The target is an ArnR1-like winged helix-turn-helix domain-containing protein from candidate division MSBL1.

Target sequence: MKLNEDRWDILSDILEPIYENESCNFSKLEKEMNLPTQKLKKYIAFLSGERYLDTENENGKKQVTITGRGRVLFRIVNLREKPEKESEVLAEK

Starting binder sequence: NITYKELLFVVNSIKNNFYASDYHPAKEGEEKSIKAVKKYAPKGSKEILDVLFFIKRFLFVIH

Predicted starting complex, target first:
Amino acid sequence: MKLNEDRWDILSDILEPIYENESCNFSKLEKEMNLPTQKLKKYIAFLSGERYLDTENENGKKQVTITGRGRVLFRIVNLREKPEKESEVLAEK
Amino acid sequence: NITYKELLFVVNSIKNNFYASDYHPAKEGEEKSIKAVKKYAPKGSKEILDVLFFIKRFLFVIH
């Protein structure tokens, strides 16, 4: 049985390149993710259906863009991966 | 205003209580986690809770 933490990492891995670039084409995500294309399509559709991402066709290429809701999702998921970046905030308190 | 450490505590509490079993959240832990989110992030609690319930569904889907 895999840990739930590994499954959270899938969300972070999908969202990180989109978050960093505001948008990312699907082919680039495919190359970076090491996921079967069918699974990546399903995950992107699920995120888009909940309005965390938007998808559009630009010049025959599928573009994936992060929404404001998606930025909140990424921040929450990413908290478990990179707590040390924010640990200094409490030093003065 | 919620600090990063307080938010991290809430998120970790939710992971330990809200997702305590593989795909079966503990009801008592879920209630405590919802209460903590509303206490530490009152202005953003709805959006945070929406995200957490989405993650619960997403984790179930990728099973």

Each mutation's effect is inferred from a predicted complex, so both structures and outcomes are computed, not measured.

The first mutant, p.Val51Trp in binder helix 3, is expected to reduce affinity. Valine rests against target Leu73 and Ile76, whereas tryptophan yields no reliable model of the complex, perhaps because its ring is too bulky. The starting binder remains the parent, the best design so far.

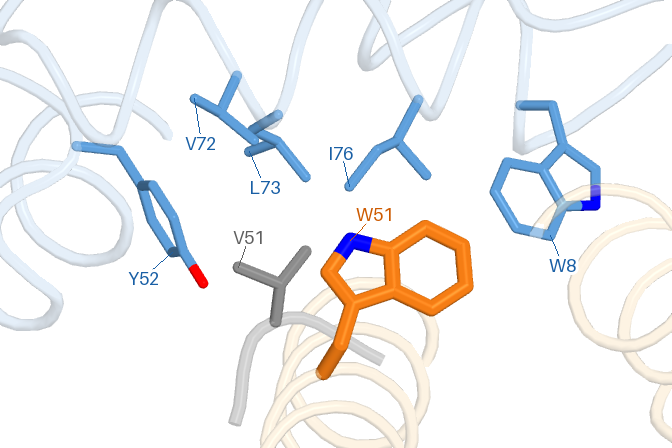
The p.Val51Trp site with target Leu73 and Ile76, showing the old side chain in gray, the new in orange and target residues in blue. The close-ups each come from a single predicted structure, whose polar contacts are dashed; the text follows the consensus of the predictions, so the two can differ.

With p.Tyr23Met in helix 1, predicted affinity is essentially unchanged. Neither side chain touches the target consistently, and the parent is kept.

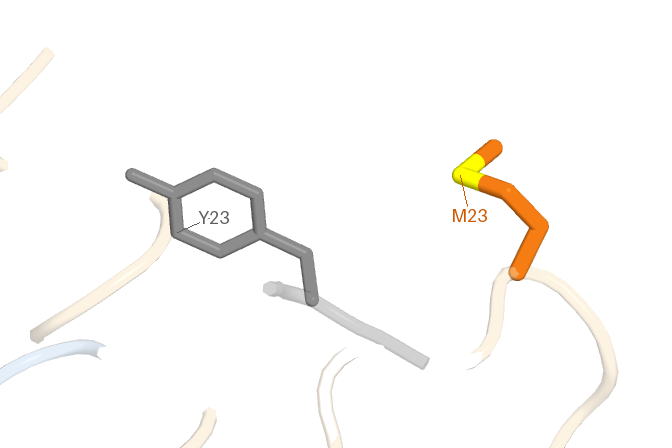
The p.Tyr23Met site, with the parent overlaid on the new pose.

Combining p.Tyr19His in helix 1 with p.Phe54Leu and p.Phe58Ile in helix 3 decreases predicted affinity. In the parent, Tyr19 meets target Trp8, and the phenylalanines cover a largely hydrophobic patch including target Leu11, Tyr43, Phe46 and Tyr52. Smaller side chains may cover it poorly, but the mutant's placement is uncertain and the three effects cannot be separated.

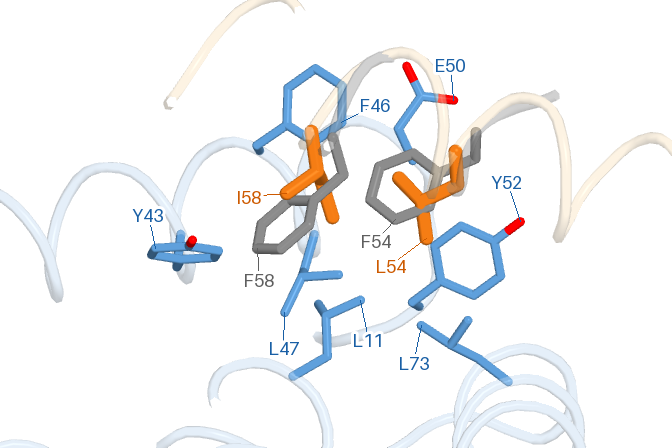
Mutations p.Phe54Leu and p.Phe58Ile with target Leu11, Tyr43, Phe46 and Tyr52.

The helix 1 mutation p.Leu8Lys leaves predicted affinity about level and is not retained. Lysine only grazes target Leu79, which leucine lay against. The binder shifts and its Asp50 gains a salt bridge to target Arg69, possibly offsetting lost contacts.

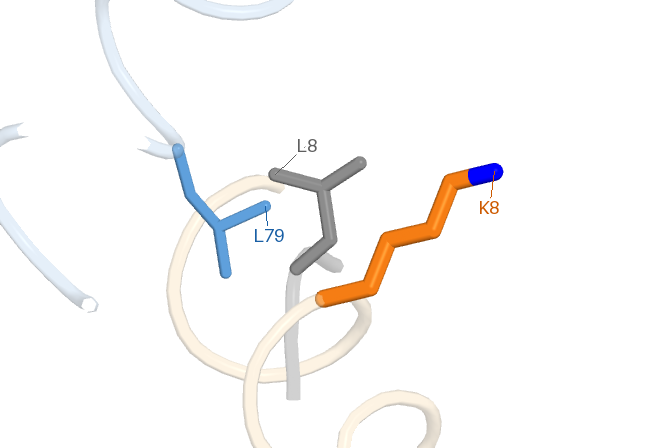
Overlay of p.Leu8Lys beside target Leu79.

For p.Tyr4Val, also in helix 1, little change in affinity is expected, and the parent stands. Tyrosine touches target Leu79, Pro83 and Glu86 and hydrogen-bonds to the Lys82 backbone, while valine meets target Leu90 instead. New contacts elsewhere, including the same salt bridge, may compensate.

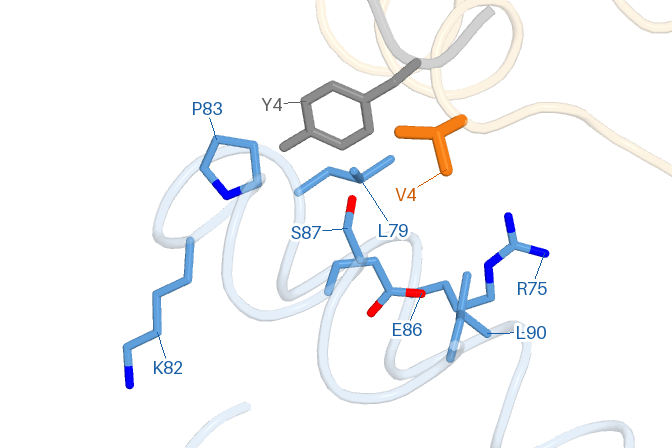
Mutation p.Tyr4Val with target Leu79, Lys82, Pro83, Glu86 and Leu90.

When helix 1 receives p.Phe18Tyr and p.Asp22Arg, predicted affinity increases greatly. Binder Phe18 has no lasting contact, but tyrosine, which adds a hydroxyl, lies against target Arg7 and hydrogen-bonds to its backbone. Binder position 22 trades target Met1 for Leu3, while binder Tyr19 gains a hydrogen bond to target Asp6 and binder Asp50 pairs with target Arg69. These polar links plausibly anchor the binder, and this double mutant becomes the parent.

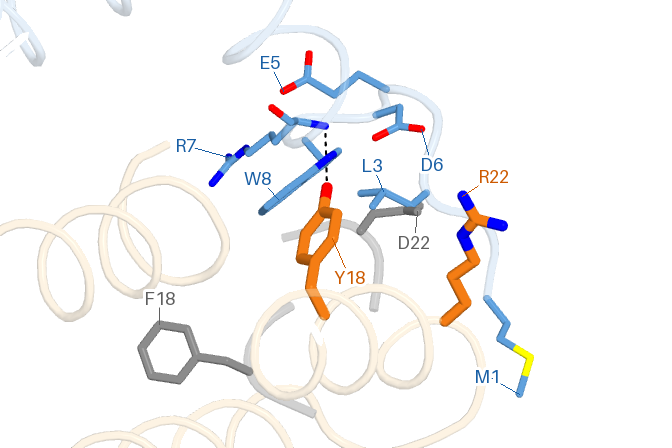
Overlay of p.Phe18Tyr and p.Asp22Arg with target Met1, Leu3, Asp6 and Arg7.

On this parent, p.Tyr18Asn is expected to reduce affinity sharply. Asparagine loses target Arg7 and only brushes Asn4 and Trp8; the binder moves, and its Tyr19 releases target Asp6. Polarity alone seems insufficient without tyrosine's reach and ring.

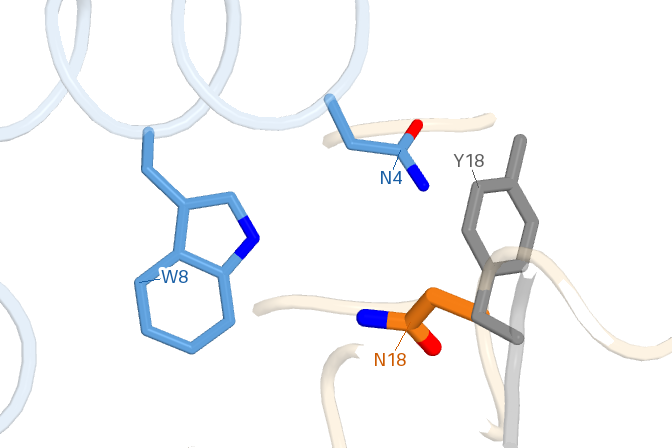
Overlay of p.Tyr18Asn with target Asn4 and Trp8.

Introducing p.Ala20Lys into helix 1 has no appreciable effect on predicted affinity. Neither residue engages the target steadily, and alanine stays.

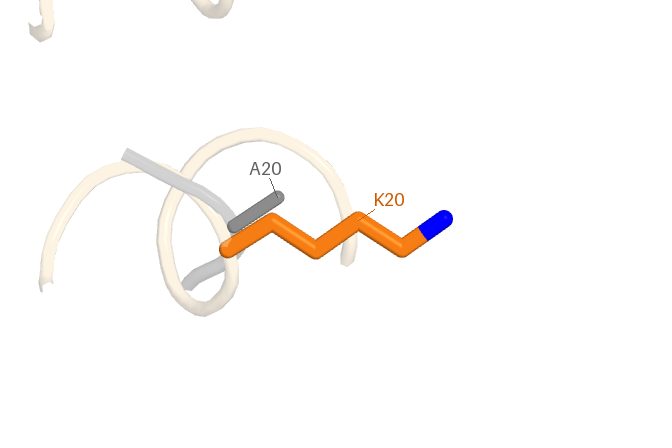
The binder at the p.Ala20Lys site.

With p.Val11Ala in helix 1, predicted affinity decreases steeply. Valine contacts target Trp8, whereas alanine sits by target Ile76 and Leu79 in a shifted complex that lacks the hydrogen bonds from binder Tyr18 and Tyr19. Valine's branched side chain may hold the helix in register.

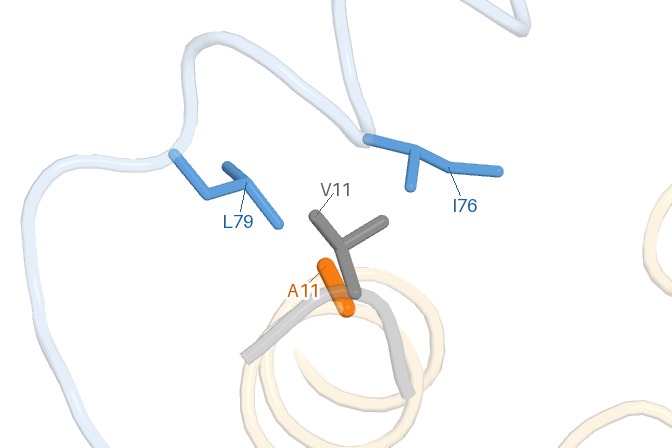
Overlay of p.Val11Ala with target Ile76 and Leu79.

The helix 3 combination p.Val51Tyr, p.Phe54Leu and p.Phe58His is expected to reduce affinity greatly. The parent's residues span target Leu11, Phe46, Tyr52, Leu73 and their neighbors, but the mutant cannot be placed with confidence. Crowding at binder position 51 and poorer hydrophobic coverage at 54 and 58 could each contribute.

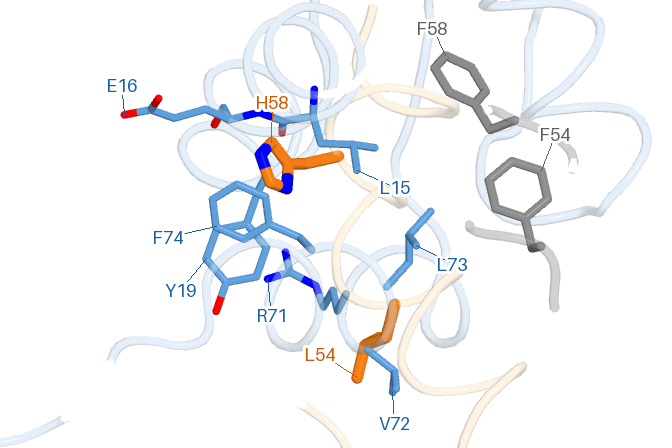
Mutations p.Phe54Leu and p.Phe58His overlaid on the parent's pose, with target residues including Leu15, Val72, Leu73 and Phe74.

Pairing p.Val11Arg with p.Tyr19Arg in helix 1 brings a large decrease in predicted affinity. Binder Arg11 leaves target Trp8 for Ile76 and Leu79, and binder Arg19 scarcely reaches target Asp6, tyrosine's hydrogen-bond partner. The binder shifts and loses backbone hydrogen bonds with target Arg7, suggesting that the new contacts are a poor exchange.

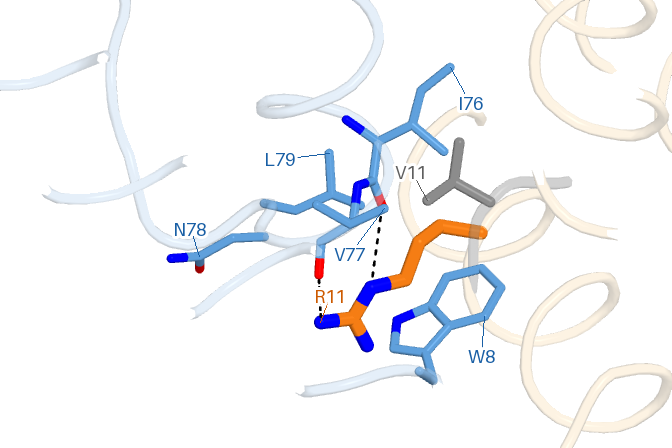
Mutation p.Val11Arg with target Trp8, Ile76 and Leu79.

Together, p.Arg22Lys in helix 1, p.Gly44Met in a loop and p.Val51Ala in helix 3 are expected to enhance affinity. Lysine touches target Leu3 more lightly than arginine, and binder position 44 has no stable contact either way. Alanine keeps target Leu73 but gives up Tyr52 and Ile76. Its small size may let the helix settle, since binder Asp50 gains a backbone hydrogen bond with target Tyr52 and binder Ile55 meets target Trp8. No single mutation can be credited, and all three pass into the new parent.

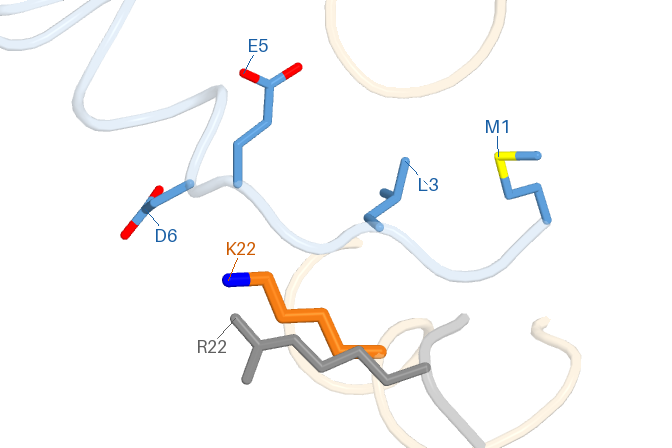
Mutation p.Arg22Lys with target Met1, Leu3, Glu5 and Asp6.

In the helix 1 mutant carrying p.Tyr4Glu, p.Val11His and p.Tyr18Phe, predicted affinity decreases markedly. Glutamate loses tyrosine's hydrogen bond to the target Arg80 backbone, while histidine keeps valine's partners and adds target Ile76. Phenylalanine, lacking the hydroxyl, forfeits hydrogen bonds to the backbone of target Glu5 and Arg7. The lost bonds are a likely cause, though no mutation is isolated.

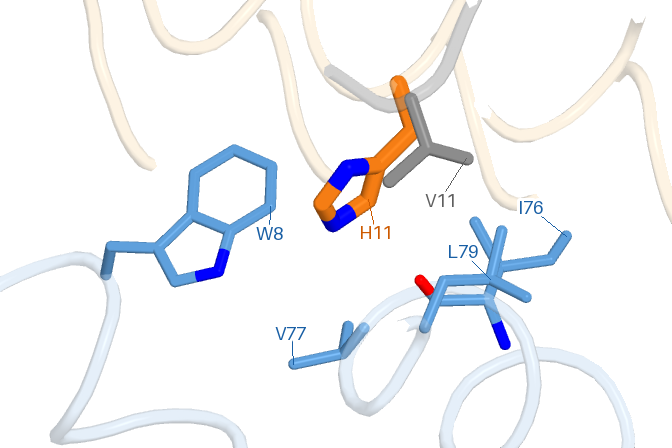
Mutation p.Val11His with target Trp8, Ile76, Val77 and Leu79.

A mutant with p.Ala51Tyr in helix 3 and p.Ile62Leu in the terminal loop is expected to have reduced affinity. Leucine preserves isoleucine's contacts with target Arg7, Tyr43 and Phe46. Tyrosine reaches beyond target Leu73 to Tyr52, Arg69, Val72 and Ile76, but binder Glu47 and Ile48 lose their hold on the last two. Bulk here may displace neighboring contacts.

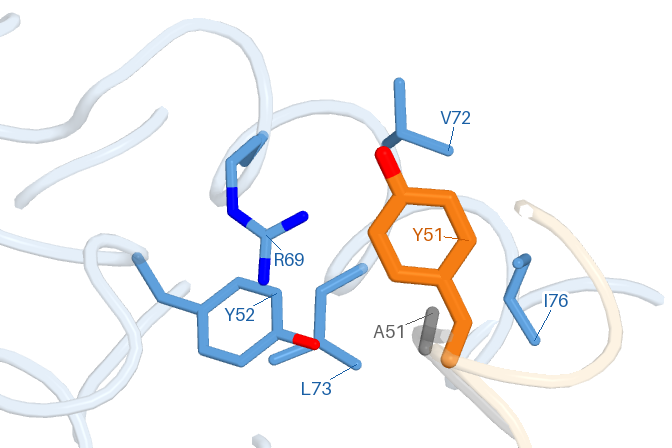
Mutation p.Ala51Tyr with target Tyr52, Arg69, Val72, Leu73 and Ile76.

On its own, p.Phe58Arg in helix 3 strongly decreases predicted affinity. Phenylalanine nestles among target Arg7, Leu11, Tyr43 and Phe46, whereas arginine forms a salt bridge with target Glu50. The charge pair apparently cannot replace the ring's packing.

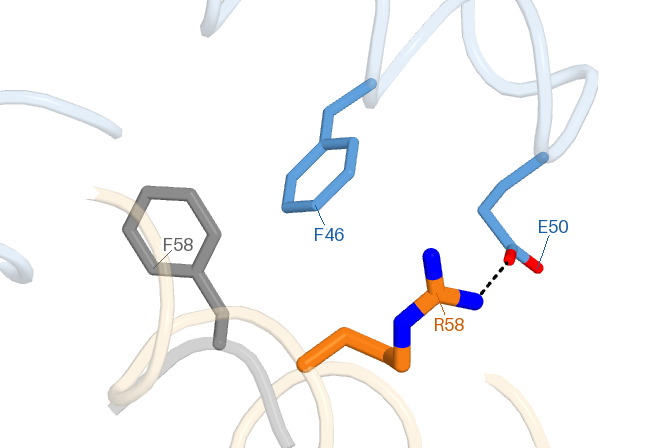
Overlay of p.Phe58Arg with target Phe46 and Glu50.

From p.Leu7Phe in helix 1 and p.Leu59Tyr in helix 3, a large reduction in affinity is expected. Phenylalanine adds target Ile76 and Leu90 to the existing Leu79 contact, while tyrosine keeps target Arg7 but loses Trp8. Binder Tyr18 also loses its hydrogen bonds, so one or both rings may disturb the fit.

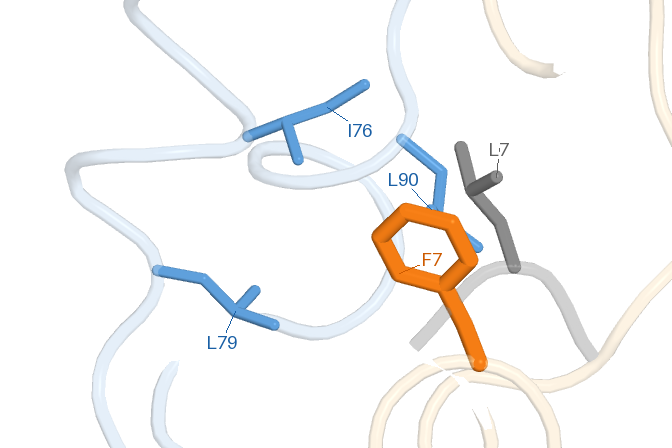
Mutation p.Leu7Phe with target Ile76, Leu79 and Leu90.

With p.Lys56Ile in helix 3, predicted affinity increases, and the mutation is kept. Neither residue makes persistent contact with the target, and binder Tyr18 and Tyr19 both lose touch with target Trp8, so the contacts do not explain the gain.

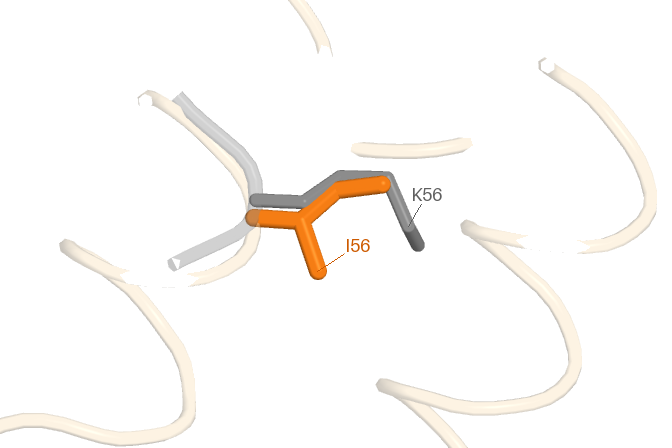
The binder at the p.Lys56Ile site.

This mutant is the best design overall, with a confidently modelled interface and far higher predicted affinity than the starting binder. Relative to that sequence, it carries p.Phe18Tyr, p.Asp22Lys, p.Gly44Met, p.Val51Ala and p.Lys56Ile.

Final binder sequence: NITYKELLFVVNSIKNNYYASKYHPAKEGEEKSIKAVKKYAPKMSKEILDALFFIIRFLFVIH

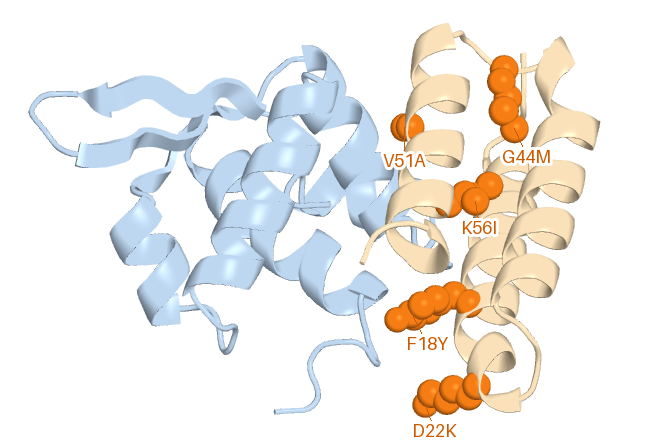
The final complex, with the target in pale blue, the binder in pale orange and side chains that differ from the start as orange spheres.

Against this target, the predictions favor a hydrophobic core bordered by hydrogen bonds. On binder helix 3, the aromatic Phe54 and Phe58 cover the patch around target Phe46, although only Phe58 is tested alone. Binder position 51 suits a small side chain, alanine or valine, against target Leu73. Nearby, binder Asp50 and Arg57 form salt bridges with target Arg69 and Glu50, whose importance is untested.

On binder helix 1, the preference is for Tyr18 bonding to the backbone of target Glu5 and Arg7, for the compact Val11 against target Trp8 and, less certainly, for Tyr19 bonding to target Asp6. Binder positions 4, 8, 20 and 23 tolerate the single mutations tried, and isoleucine is favored over lysine at 56. The predictions argue against large rings at binder position 51, arginine at 58, replacing Val11 or Tyr18, and enlarging Leu7 and Leu59 together.